The target of this section was an ESAT-6-like protein from Bacillus sp. B1-b2, a member of a family of small, largely helical proteins. The sequence modelled may be one domain of it.

Target sequence: MDSSRVRDLANEFSRAADSVKESETKLKSMINSTGDSWTGKSRQSFDEEMDEAFSLFHRHADNLYKISDELKSAAEKVDRVREEIERQKELERLALIQQRNNLI

Starting binder sequence: MSKEEKEKKELEEHLESIEEDAKEAKENLESIIKKLAEIIQSASSSSSDGKKFKKDAKKILKALKEFKDAFKKLFKKLEKAFDELID

This is the structural model for those sequences.
Amino acid sequence: MDSSRVRDLANEFSRAADSVKESETKLKSMINSTGDSWTGKSRQSFDEEMDEAFSLFHRHADNLYKISDELKSAAEKVDRVREEIERQKELERLALIQQRNNLI
Amino acid sequence: MSKEEKEKKELEEHLESIEEDAKEAKENLESIIKKLAEIIQSASSSSSDGKKFKKDAKKILKALKEFKDAFKKLFKKLEKAFDELID
């Protein structure tokens, strides 16, 4: 079992979330730089649609950060399963030693 | 159920939940791409700022489609890692 691989995946999802946030930031900057030459009702409708899109970007980044955090938690569970497997192996070794010592 | 069997089952259930969340994230990414494409198509071509926005936003849309391909690879890595943990 490889908890380090799961932690690497968590980092990949966190970096993916960062990339989504960067894309959102670029879109906001592009809109803020359009100045006053695009105005009126068509611009207002566009702004409303873009606000909706930004909500989707934010939700997507939040979902990716959540997956990253859940993967870190799962890696801790992998470590606990590994520790329990090793504990069971050690108990079996000790039982064999005791069996040898109790020869009749 | 042994402690080992209980902990392994809890891990498997958690991995399934993570995989469902990753599938939802894939669907959300598709929704973003669809929404941005609709905005670009409907954006005004009657002003220079509107035309400039459409041109520049198409570049972001292309980058998001490439990110979607990268996300498919990441999802496959996740599936493979989970299969190896259960085996």

The binder was a minibinder of two long helices joined by a serine-rich loop. Its first helix ran along a target surface in which acidic residues (E49, E52, E70, E84) alternated with lysines (K66, K77) and nonpolar side chains (L56, F57, V78). The connecting loop lay against the target's W38. The second helix began beside the target loop T34–W38 and continued past M30, K26, V20, F13 and E12 towards M1. In the starting model, binder K35 formed a salt bridge with target E49 and E52, D21 with K66, and K77 with E12, while binder F53, F67, F71 and L74 supplied nonpolar contacts. Both the structures and the binding outcomes were computed, the outcomes resting on interface scores from predicted structures, and nothing here was measured.

The first variant carried the edit A63D, in the middle of the binder's second helix. Predicted binding was improved, and the edit was carried forward. A63 had made no steady contact with the target, whereas D63 came marginally within reach of target K26. Attraction between opposite charges may have helped, although the modelled contact was slight.

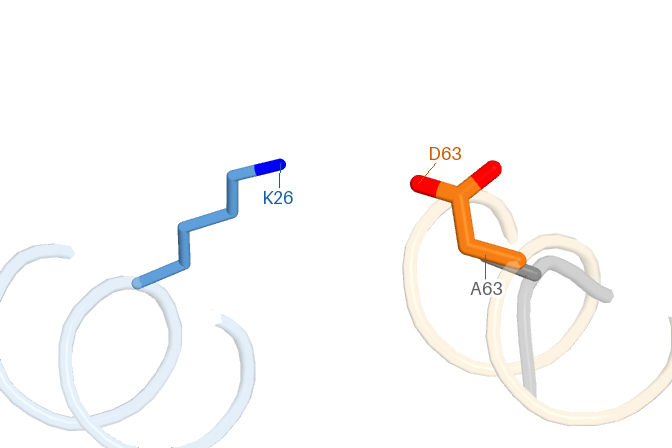
Close-up of A63D, with the old side chain in gray, the new one in orange and target residue K26 in blue. Each close-up shows one of several predicted models, with close polar atoms joined by dashes; only those that persist from model to model count as bonds in the text.

The next variant, D56N, changed a residue one turn of helix 2 beyond F53. Predicted binding was unchanged, and the parent was kept. Both D56 and N56 lay against target M30. Since methionine is uncharged, removing the aspartate's charge probably cost little at this contact.

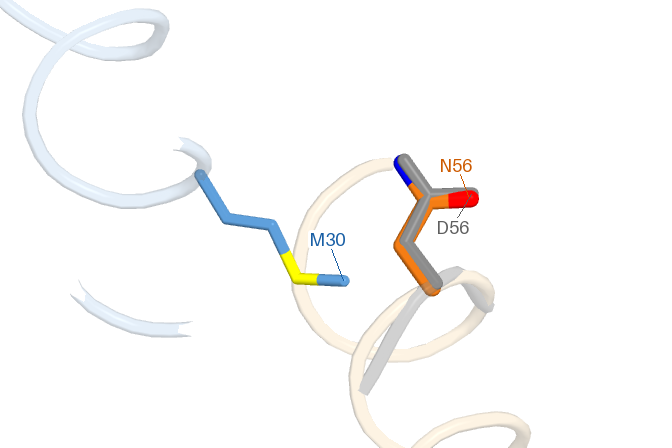
Close-up of D56N beside target residue M30.

A triple variant then combined E4R near the start of helix 1, I39L near its end and S47V in the connecting loop. Predicted binding was reduced, so the parent stood. R4 kept the contacts of E4 with target E84 and I85, and V47 lay more firmly against W38 than S47 had. L39, however, touched only E49, where I39 had also met F46 and M50. Binder K35 lost its salt bridge with E49 as well. The thinner nonpolar contact at position 39 may have contributed, but the three edits were not separated.

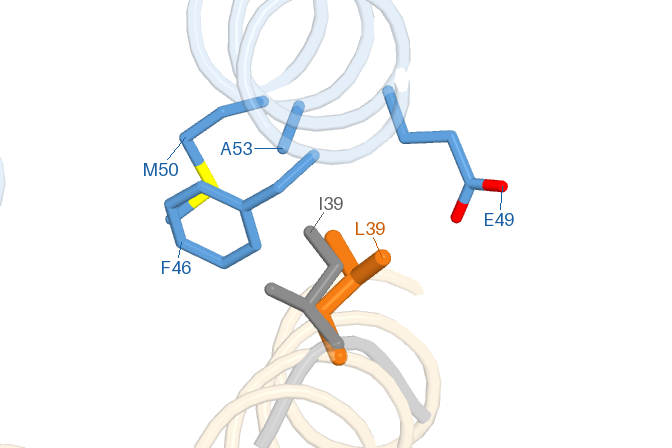
Close-up of I39L, with target residues F46, E49, M50 and A53.

The variant K3L + S47Q + D49E altered the start of helix 1, the loop and the first turn of helix 2. It too had reduced predicted binding and was not carried forward. K3 had rested on target E84, a contact that became marginal with L3. Q47 gained a hydrogen bond to W38. E49 kept the hydrogen bond of D49 to S37 but lost its hydrogen bond to the backbone of G35 and its contact with T34. The longer acidic side chain perhaps suited this tight loop less well, though any of the three edits could have been responsible.

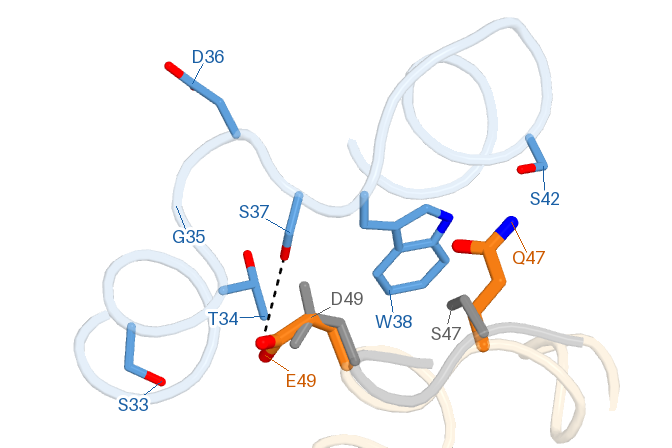
Close-up of S47Q and D49E around the target loop, with S33, T34, G35, D36, S37, W38 and S42 drawn.

K35R + A57Y + L74Y placed one edit on helix 1 and two on helix 2. Predicted binding was again reduced, leaving the parent in place. R35 retained the salt bridge with target E52 but not the one with E49, and lost contact with A53. Y57 touched L27 and M30 only lightly, much as A57 had touched M30, and Y74 kept the contacts of L74 with E12 and F13. The weaker hold on the acidic pair is one possible reason, but the edits came together.

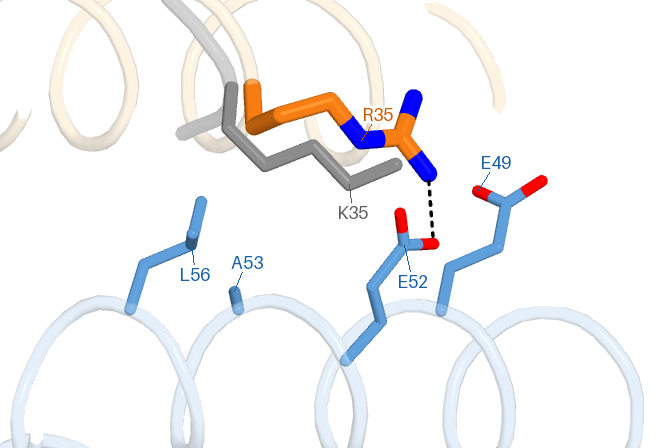
Close-up of K35R, with target residues E49, E52, A53 and L56.

In K8F + H14R + D63K, two edits fell in the first half of helix 1 and the third returned to position 63. Predicted binding was greatly reduced, and the parent was retained. The binder also settled in a different pose, so old and new contacts cannot be compared one for one. F8 lay against target M1, R14 formed a salt bridge with E70, and K63 rested on L27 in place of D63's slight contact with K26. A lysine at 63 would be expected to repel K26, but the shift cannot be assigned to any single edit.

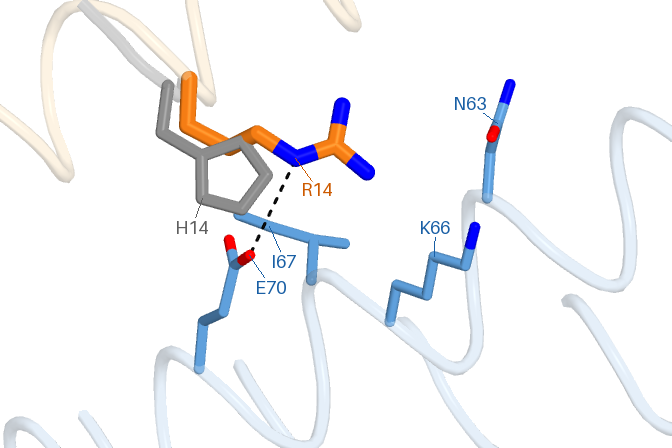
Close-up of H14R, the old binder laid onto the new pose, with target residues N63, K66, I67 and E70.

The variant K8R + I32L + L85I made three conservative edits: two on helix 1 and one near the end of helix 2. Predicted binding was improved, and all three became part of the parent. R8 added a marginal contact with target I85 to the one K8 had made with V81. L32 gained A53 and kept L56 and F57, though it lost H60. I85 held the same contacts as L85, with M1 and V78. Each edit preserved the character of its side chain, which may be why the interface tolerated them, but the contacts do not show which one brought the gain.

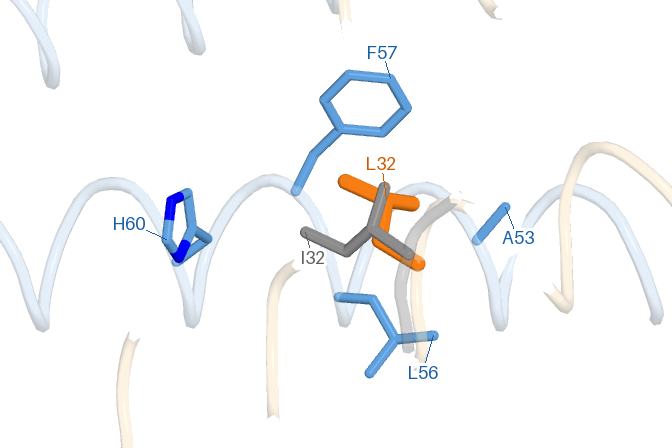
Close-up of I32L, with target residues A53, L56, F57 and H60.

S45D was a single edit in the connecting loop. Predicted binding was unchanged, and the parent remained as it was. Neither S45 nor D45 made a steady contact with the target, which fits the neutral result. Contacts of binder A81 and E84 with target M1 were lost at the far end of helix 2, with no evident link to the edit.

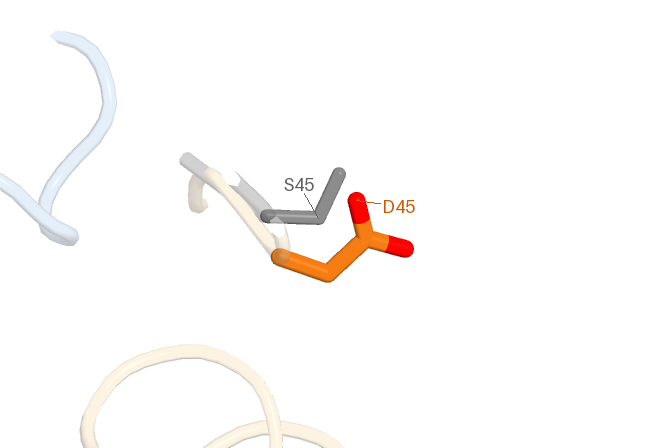
Close-up of S45D, where no target residue is close enough to be drawn.

E4Y + K35L + E84W changed both ends of helix 1 and the end of helix 2. Predicted binding was reduced, and the edits were dropped. Y4 kept the neighbours of E4 and added a hydrogen bond to the backbone of target E84. L35 still touched E52 and A53 but could not form the salt bridge K35 had made with E52. W84 likewise gave up the salt bridge between binder E84 and target R5. Losing charge pairs at two sites may explain the decline, though the edits were not tested apart.

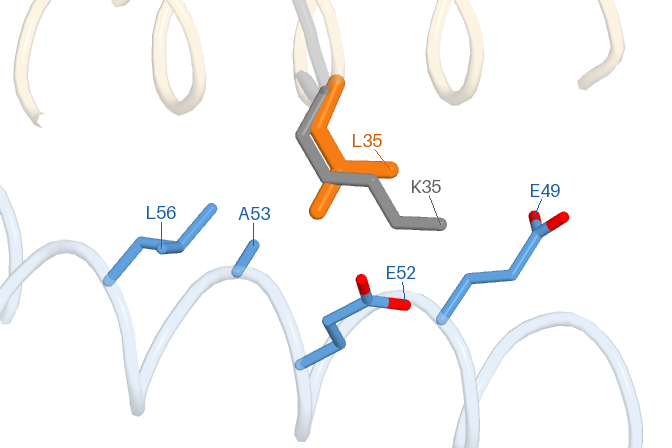
Close-up of K35L, with target residues E49, E52, A53 and L56.

The next variant, L11R + D21S + L36Q, put three more polar or smaller side chains along helix 1. Predicted binding was greatly reduced, and the parent was kept. The model gave no reliable placement for the variant, so its new contacts cannot be read. In the parent, L11 had covered target A74, K77 and V78, D21 had formed a salt bridge with K66, and L36 had lightly touched L27. A charged arginine in place of L11 would be expected to disturb a partly nonpolar contact next to K77, but the effects of the three edits remain entangled.

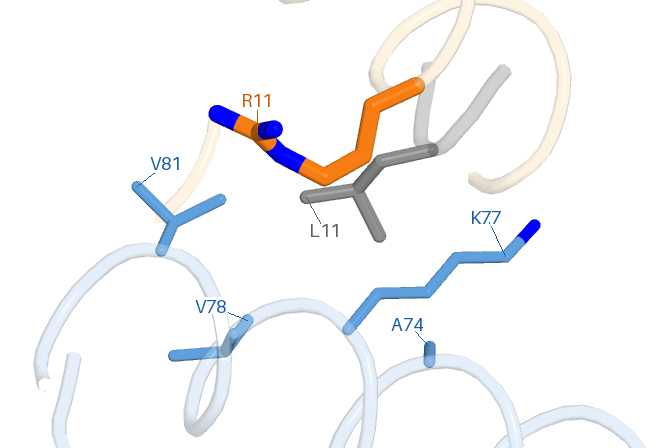
Close-up of L11R, with target residues A74, K77, V78 and V81.

K35E tested position 35 by itself, reversing its charge. Predicted binding was reduced, and lysine stayed in the parent. K35 had formed a salt bridge with target E52 and lain against E49, A53 and L56. E35 kept A53 and L56 but set a negative charge beside that of E52. Repulsion in place of attraction is the likely reason.

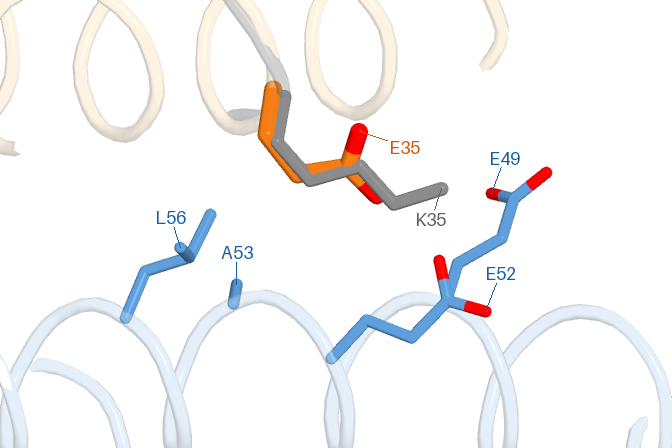
Close-up of K35E, with target residues E49, E52, A53 and L56.

E10R + S44A + I85W spanned helix 1, the loop and the end of helix 2. Predicted binding was greatly reduced, so none of the edits was kept. R10 lost the slight contact of E10 with target K77, as might be expected of two positive charges, and A44 lost the contact of S44 with W38. W85 still lay against M1 and V78 and reached V6 as well. Added contact at position 85 therefore did not rescue the variant, and the cause cannot be narrowed to one edit.

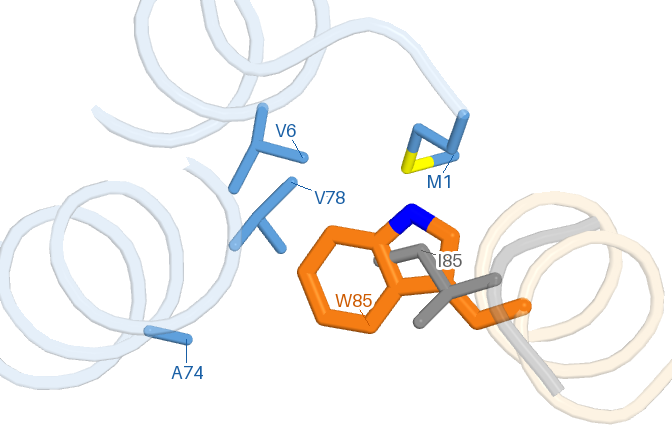
Close-up of I85W, with target residues M1, V6, A74 and V78.

The variant E4T + L15Y + D21N made three edits on helix 1. Predicted binding was unchanged, and the parent was not replaced. T4 kept only the contact with target E84, and Y15 lost the faint touch of L15 on A74. N21 remained against K66 and I67 without the salt bridge of D21. Meanwhile, unedited E10 gained a salt bridge with K77, which may have offset some of these losses.

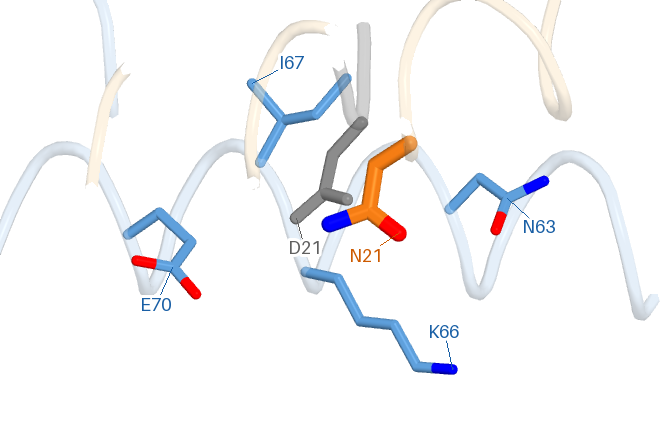
Close-up of D21N, with target residues N63, K66, I67 and E70.

E10D shortened an acidic side chain on helix 1. Predicted binding was unchanged, and the parent kept E10. D10 formed a salt bridge with target K77, which E10 had only grazed. The contacts do not explain why this apparent gain left the prediction where it was.

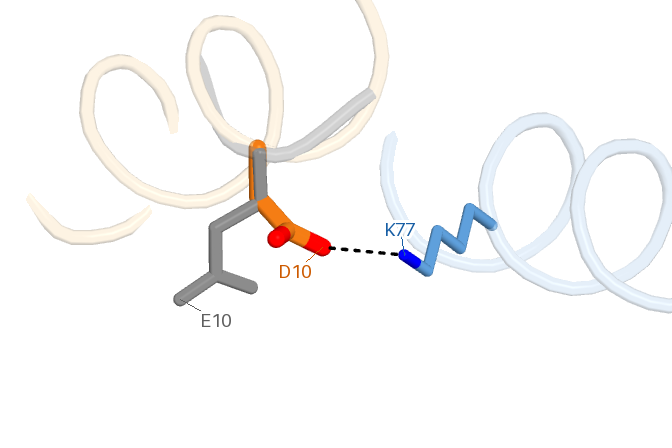
Close-up of E10D beside target residue K77.

D21R + F53R + I60A joined one edit on helix 1 with two on helix 2. Predicted binding was improved, and the three edits entered the parent together. R53 kept the contact of F53 with target F46, added T34 and W38, and formed a salt bridge with D36 and hydrogen bonds to the backbone of T34 and G35, despite lying near R43. R21 rested on K66 and I67, although its charge matched that of K66. A60 touched L27 where I60 had touched K26. The new polar contacts of R53 are a plausible source of the gain, but they were not isolated.

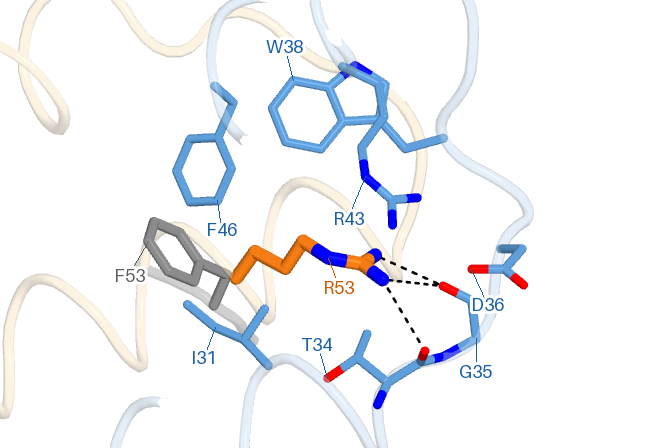
Close-up of F53R, with target residues I31, T34, G35, D36, W38, R43 and F46.

R21Y then tested the new arginine by itself. Predicted binding was reduced, and R21 was retained. Y21 kept K66 and I67 and added E70, while nearby binder H14 lost its contact with E70 and its hydrogen bond to K77. Tyrosine also relieved the like-charge approach to K66, so the contacts at position 21 do not readily explain the preference for arginine.

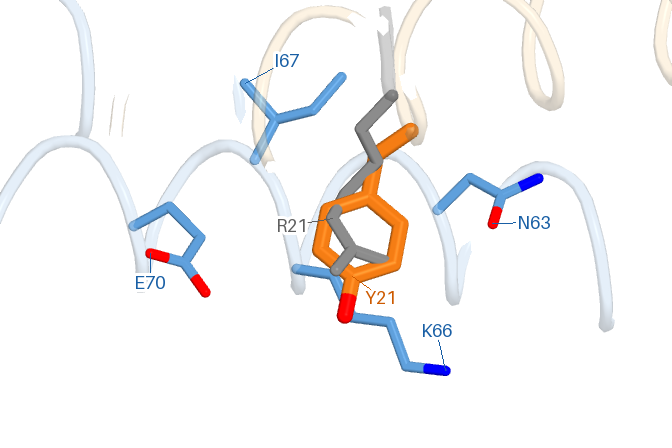
Close-up of R21Y, with target residues N63, K66, I67 and E70.

The parent at this point was the best design overall. It combined A63D, K8R, I32L, L85I, D21R, F53R and I60A, and its predicted binding was greatly improved over the starting design.

Final binder sequence: MSKEEKERKELEEHLESIEERAKEAKENLESLIKKLAEIIQSASSSSSDGKKRKKDAKKALKDLKEFKDAFKKLFKKLEKAFDEIID

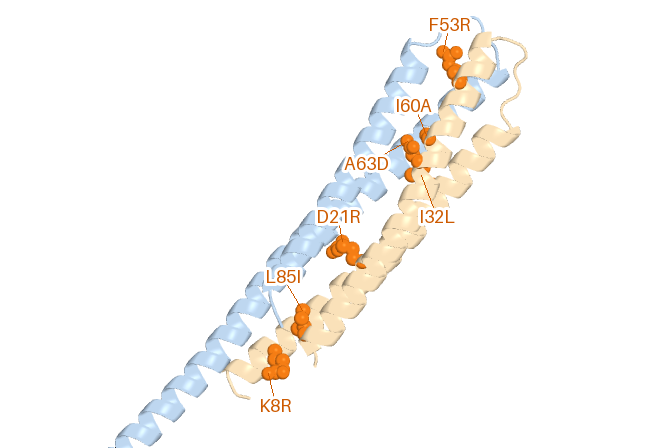
The whole final complex, with the target in pale blue, the binder in pale orange and the side chains that differ from the start as orange spheres.

In the final model, D63 formed a salt bridge with target K26 and a hydrogen bond to S23, a firmer engagement than when the edit was first made. Taken together, the predictions favored a binder that matched this target's charges while keeping its nonpolar contacts. The clearest evidence came from single edits: an acid at position 63, near K26, was preferred to alanine, and lysine at 35, facing E49 and E52, was preferred to glutamate. Arginine and leucine at 35 also appeared in weaker variants, but only alongside other edits. At 21, arginine was preferred to tyrosine, for reasons the contacts leave open.

Other lessons are more tentative. Arginine at 53 suited the loop around D36 in the model, and aspartate at 49 held the same loop. Compact nonpolar residues were favored at 32 and 85, against L56 and F57 and against M1, while isoleucine at 39 covered F46 and M50. Leucine at 11, beside V78, belonged to every design carried forward. Positions 10, 45 and 56 tolerated the small single edits tried there. The predictions advise against placing an acid opposite E49 and E52, and urge caution with a lysine near K26, a charged residue in place of L11 or a bulky tryptophan at 85, each of which appeared in a much weaker variant only in company with other edits.